The target is a PIN domain-containing protein from Methanospirillum.

Target sequence: MKYLIDTNVPLMVLLDQDYSSEARIFFETIPMHHCVISDFSLHSIGVILAKKDRKEIFRTFIDDLIVRCRIHILHIRYEDLYSVMQNMDIFHLDFDDAYQYTLAQEYNLQIVSFDQDFDLTEKGRVCPADVISGRYF

Starting design, a 63-residue minibinder: DPDIEFLEEAIAEIERHSDAESRELLAKFKELLRRVRRYGGPRFLQQVWLLRVALQNWRHRRQ

Structure prediction before any mutation:
Amino acid sequence: MKYLIDTNVPLMVLLDQDYSSEARIFFETIPMHHCVISDFSLHSIGVILAKKDRKEIFRTFIDDLIVRCRIHILHIRYEDLYSVMQNMDIFHLDFDDAYQYTLAQEYNLQIVSFDQDFDLTEKGRVCPADVISGRYF
Amino acid sequence: DPDIEFLEEAIAEIERHSDAESRELLAKFKELLRRVRRYGGPRFLQQVWLLRVALQNWRHRRQ
Repeated sequence: MKYLIDTNVPLMVLLDQDYSSEARIFFETIPMHHCVISDFSLHSIGVILAKKDRKEIFRTFIDDLIVRCRIHILHIRYEDLYSVMQNMDIFHLDFDDAYQYTLAQEYNLQIVSFDQDFDLTEKGRVCPADVISGRYF
Repeated sequence: DPDIEFLEEAIAEIERHSDAESRELLAKFKELLRRVRRYGGPRFLQQVWLLRVALQNWRHRRQ
């Protein structure tokens, strides 16, 4: 089973936010070779951290998770953008969520996210706590 | 071993502080160092990342 990690999950750790404990346990427990992250999430995390003058934390994300832990990166193909628009209409997702959802459909991935908007979709989502509890090993 | 060097250097930095946050972080660094020394670094790469982030946030709060 491979997981698509939504943008909000690493941000909880990187910025020590409300669900940081749950997200930290997830990254402590789940092997990164079972996980993928989208090019959108990388871009979004980079923009947020640069705006906060926290580029050094983004450097650790690249060096440790991407380079050392070898988390897989997925990019959208222009052909998939038609599916993004369709998923916006079918599941009432905004563009950002539909982008992630389309990648999850294309590669048959389970979405890991704190965002309840995915609950309206066919694939749904699991939160990090659901994965940690062992129901998705 | 660069992970051991990182952990040792961080411990020395954190040890100069006695507040509750620093004591909690120090305990986490010391435990990971013990585990990396005993079991080897490659199985703890994700935990090293987590502590590197925690250290950067700890430093940031002190600026």

The site is mostly helical, with a hydrophobic patch (target V13, L14, F27, I57, F61 and L65) accompanied by charged residues (target D16, R24, E28, R54, D64 and R68). The binder meets it with its third helix, while binder D3, in the first helix, forms a salt bridge with target R68. All structures and effects on binding described here are inferred by computation, not measured. Each design is compared with the reference, the best design so far, initially the starting one.

## Design 1: R61K

Predicted affinity rises with R61K, near the end of the third helix, and this design becomes the reference. Lysine keeps arginine's salt bridge to target D16, and binder Q56 gains contact with target E56. The shorter side chain may let this end of the helix settle better.

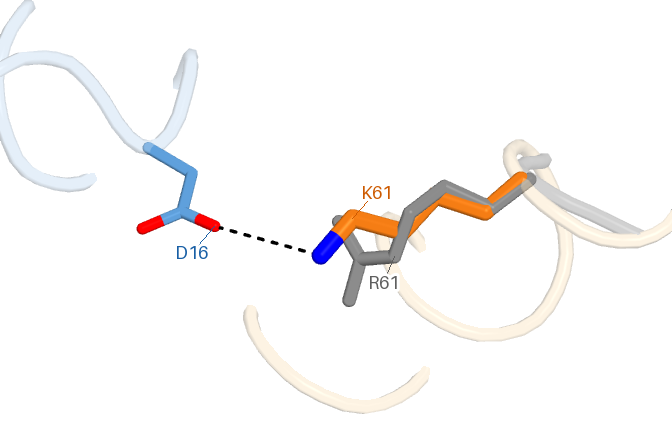
R61K with target D16; close-ups show the old side chain in gray, the new in orange and target residues in blue. Here and below, any dashes link polar atoms that lie close in one sampled model; the discussion ignores those that don't recur across predictions.

## Design 2: V53K

V53K is strongly disfavored by the calculation and is discarded. Valine rests against target V13 and L14, whereas the lysine variant cannot be placed reliably. The likely cause is the cost of burying a charge against hydrophobic side chains.

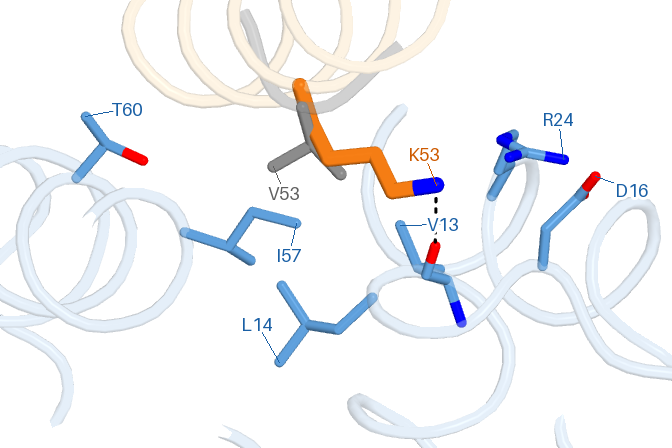
V53K with target V13, L14, D16, R24, I57 and T60.

## Design 3: V48Y

The V48Y design is expected to be a weaker binder, so valine stays. At the interface's edge, valine only grazes target R68, while tyrosine lies against target D64. Binder R52 also packs against D64 and is no longer near R68. These seemingly helpful changes do not explain the decline.

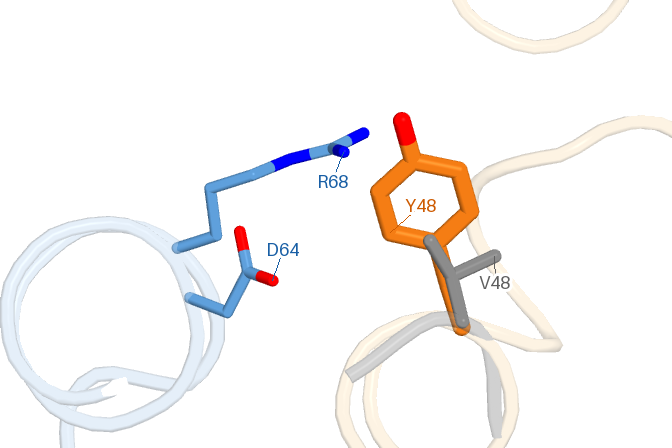
V48Y with target D64 and R68.

## Design 4: L45Q

L45Q comes out behind in the prediction and is dropped. Both side chains lie against target R68, but leucine's hydrocarbon may suit the aliphatic stem of that arginine better than a polar amide does.

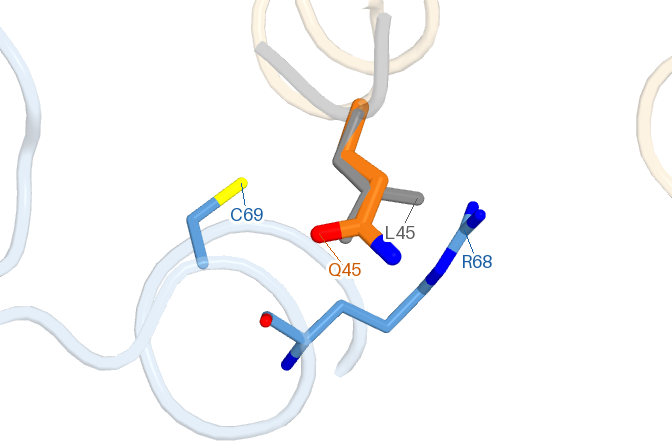
L45Q with target R68 and C69.

## Design 5: L50F

With L50F, predicted affinity falls sharply, and the reference stands. Both residues contact target V13, R24, F27 and E28, so the rigid, larger ring may simply fit the space poorly. Binder K28 also comes near target R24, a possible repulsion, and binder Q47 trades packing on target E28 for a hydrogen bond to its backbone.

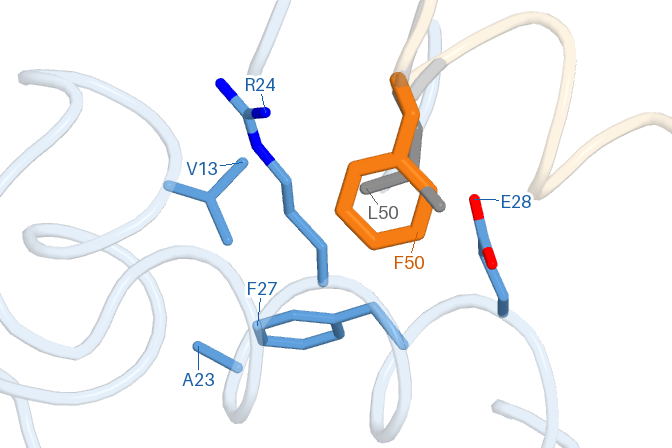
L50F with target V13, A23, R24, F27 and E28.

## Design 6: Q46Y

The modelled interface deteriorates greatly with Q46Y, which is not kept. Glutamine hydrogen-bonds to the backbone of target F27, I30 and M32, where a helix gives way to a loop. Tyrosine packs against target F27, M32, L65 and C69 but makes none of those bonds, probably leaving backbone groups covered without a partner.

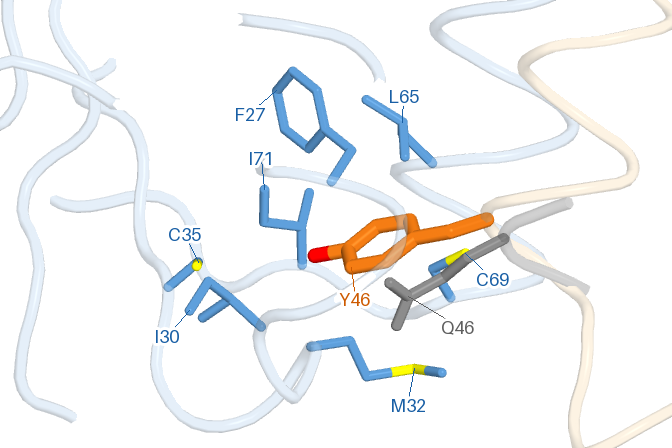
Q46Y with target residues including F27, I30, M32, L65 and C69.

## Design 7: Q56K

Q56K leaves predicted affinity about the same, and the reference is retained. Lysine preserves contact with target E56 and I57 but loses glutamine's hydrogen bonds to the E56 backbone and target T60. Binder W49 gains a hydrogen bond to T60, which may compensate.

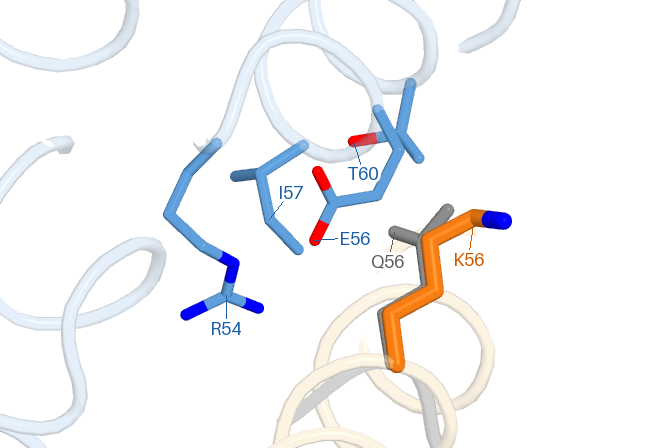
Q56K with target R54, E56, I57 and T60.

## Design 8: R52Y

R52Y is expected to give a much weaker binder and is set aside. Arginine, midway along the binding face, touches target T60 and forms a salt bridge with target D64, despite the nearby positive charge of target R68. Tyrosine keeps only the T60 contact, suggesting that arginine's pairing with D64 outweighs any repulsion.

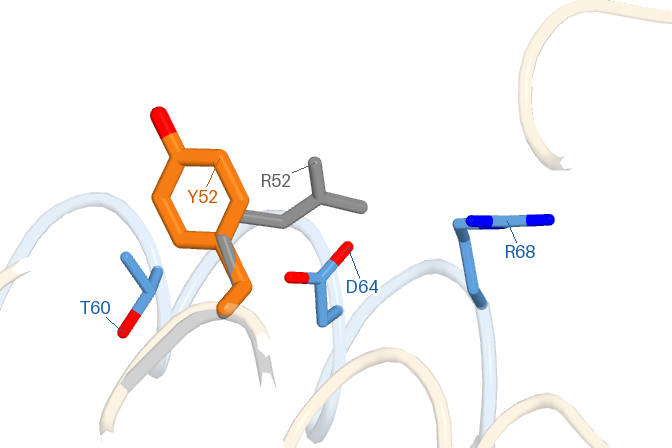
R52Y with target T60, D64 and R68.

## Design 9: Q46F

Q46F comes out far behind in the prediction, so glutamine remains. Phenylalanine reaches target F27, M32, L65, C69 and I71 but, like tyrosine, forfeits the hydrogen bonds to the target backbone. Broader hydrophobic contact from a ring apparently cannot replace them.

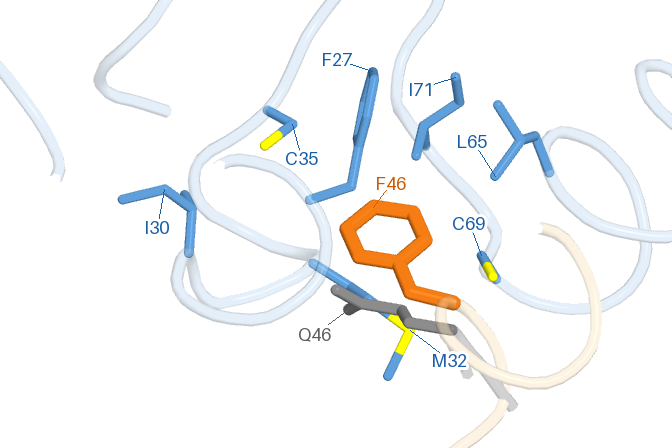
Q46F with target residues including F27, M32, L65, C69 and I71.

## Design 10: W49F

The modelled interface improves with W49F, which joins R61K in the new reference. Tryptophan sits on the hydrophobic patch, against target V13, F27, D64 and L65. Phenylalanine keeps D64 and L65 and exchanges the others for target L14, T60 and F61, while the backbone of binder Q56 gains a hydrogen bond to target R54. The smaller ring may seat the helix more snugly.

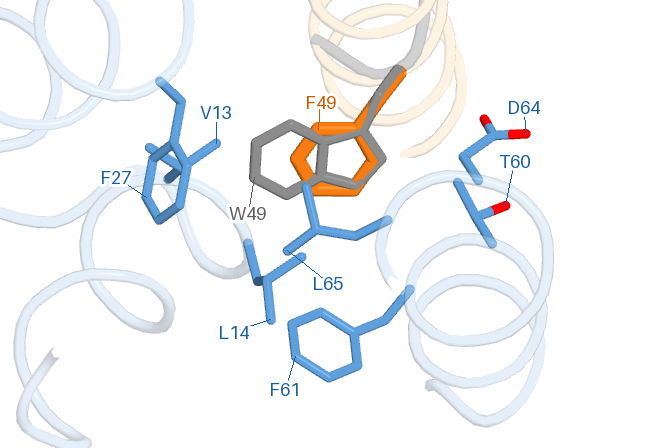
W49F with target V13, L14, F27, T60, F61, D64 and L65.

## Design 11: R52K

Predicted affinity falls steeply with R52K, and it is discarded. The variant has no dependable modelled placement, so its contacts are unknown. Positive charge alone seems insufficient: pairing with target D64 may require the reach and hydrogen-bonding geometry of arginine's guanidinium group.

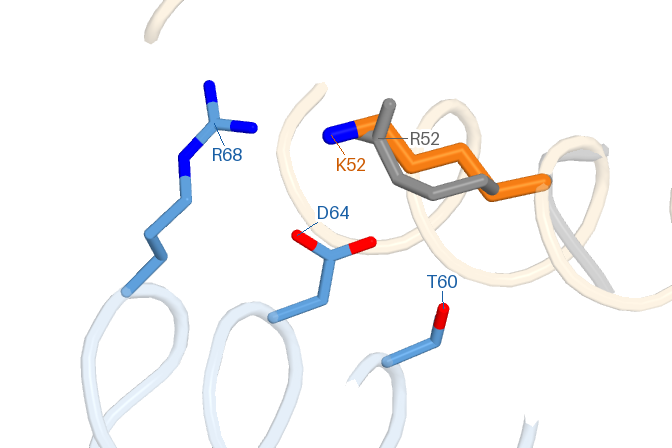
R52K, superimposed on the earlier design's pose, with target T60, D64 and R68.

## Design 12: L45I

L45I comes out roughly level in the prediction and is not adopted. Isoleucine retains leucine's contact with target R68 and also touches target C69. Taken with L45Q, this suggests that hydrophobic character matters more here than branching.

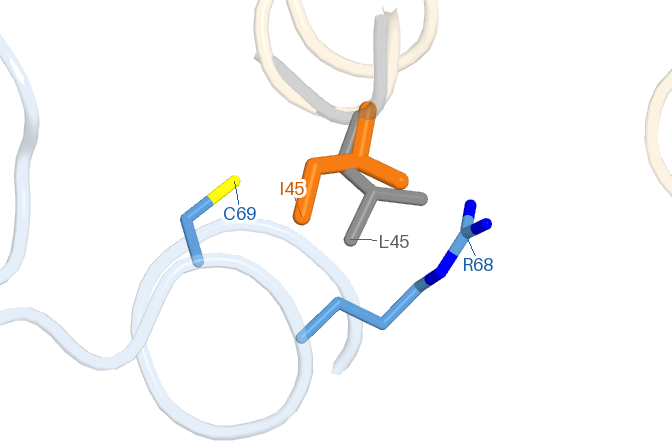
L45I with target R68 and C69.

## Design 13: R52Q

The calculation disfavors R52Q, leaving the reference unchanged. Glutamine still touches target T60 but lacks the salt bridge to target D64, and binder Q56 loses its hydrogen bonds to target R54 and the E56 backbone. A neutral amide appears to be an incomplete substitute for guanidinium.

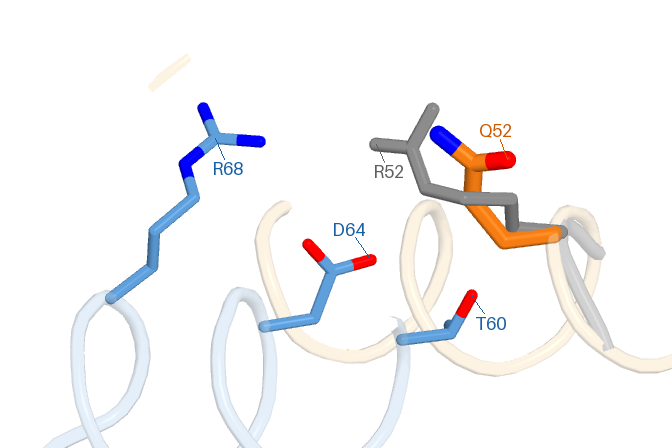
R52Q with target T60, D64 and R68.

## Design 14: Q56L

The Q56L design is expected to bind about as well as the reference, which is kept. Leucine maintains packing on target E56 and I57 and the backbone hydrogen bond to target R54. As with lysine, glutamine's side-chain hydrogen bonds disappear, so they probably contribute little net benefit.

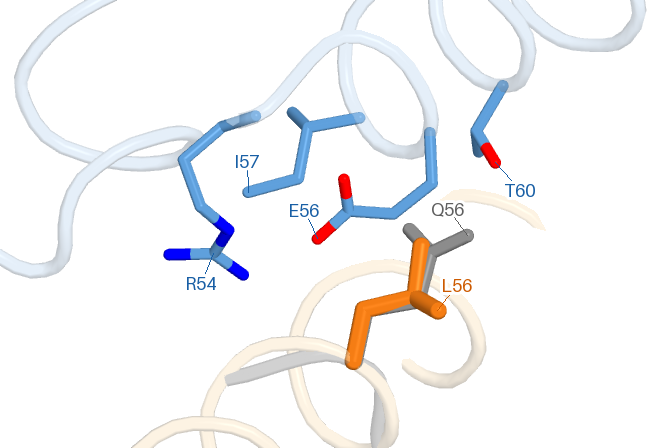
Q56L with target R54, E56, I57 and T60.

## Design 15: L50E

L50E is heavily disfavored by the calculation and is dropped. Leucine nestles against target R24, F27 and E28, while the glutamate variant yields no trustworthy arrangement of the complex. A carboxylate plausibly suits neither the F27 ring nor the negative charge of E28, even with R24 nearby.

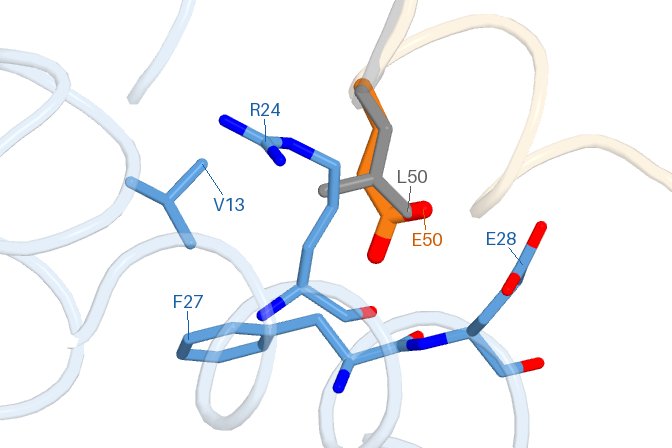
L50E, superimposed on the earlier design's pose, with target V13, R24, F27 and E28.

## Design 16: V53H

With V53H the modelled interface deteriorates severely, so valine is retained. Histidine loses target V13, keeps L14, reaches I57 and F61, and hydrogen-bonds to T60. Meanwhile binder F49 loses contact with target T60, and binder Q56 loses its bond to target R54 and its packing on E56. A larger, polar residue on this patch seems to unsettle its neighbors.

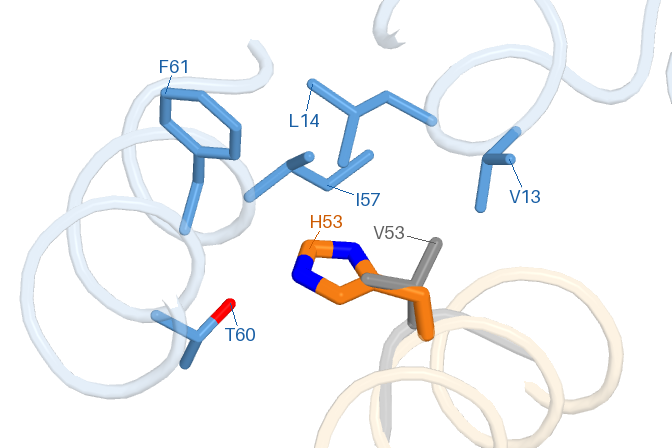
V53H with target V13, L14, I57, T60 and F61.

## Design 17: R52M

R52M brings a large fall in predicted affinity and is not carried forward. Methionine keeps the contact with target T60 but cannot form a salt bridge with target D64, and binder Q56 loses its bond to the target E56 backbone. A long side chain without arginine's head group appears inadequate.

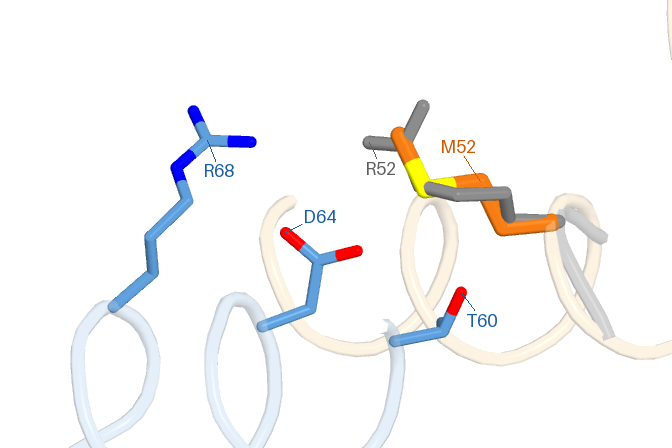
R52M with target T60, D64 and R68.

## Final design and target preferences

The best design carries W49F/R61K. It comes out far ahead of the start in the prediction, and its interface is modelled with confidence.

Final sequence: DPDIEFLEEAIAEIERHSDAESRELLAKFKELLRRVRRYGGPRFLQQVFLLRVALQNWRHKRQ

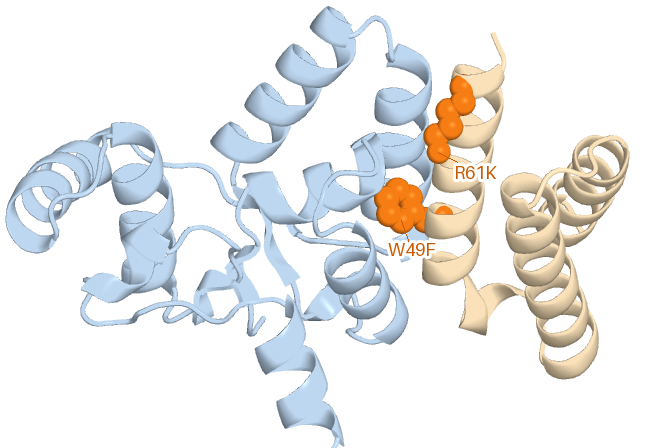
The final complex, with the target in pale blue, the binder in pale orange and the W49F/R61K side chains as orange spheres.

The predictions favor a helix that covers the target's hydrophobic patch with closely sized nonpolar side chains: phenylalanine over tryptophan at binder position 49, leucine at 50 and valine at 53. They also favor specific polar anchors, with binder Q46 bonding to the backbone of target F27, I30 and M32, and binder R52 pairing with target D64. At binder position 61, lysine is preferred to arginine opposite target D16. Position 45 accepts leucine or isoleucine, and 56 tolerates glutamine, lysine or leucine.

The calculations argue against aromatic rings at binder positions 46, 48 and 50, glutamine at 45, glutamate at 50, larger polar residues at 53, and every replacement tried for R52, including lysine. On this target, they favor fit and well-placed polar groups over simply touching more residues.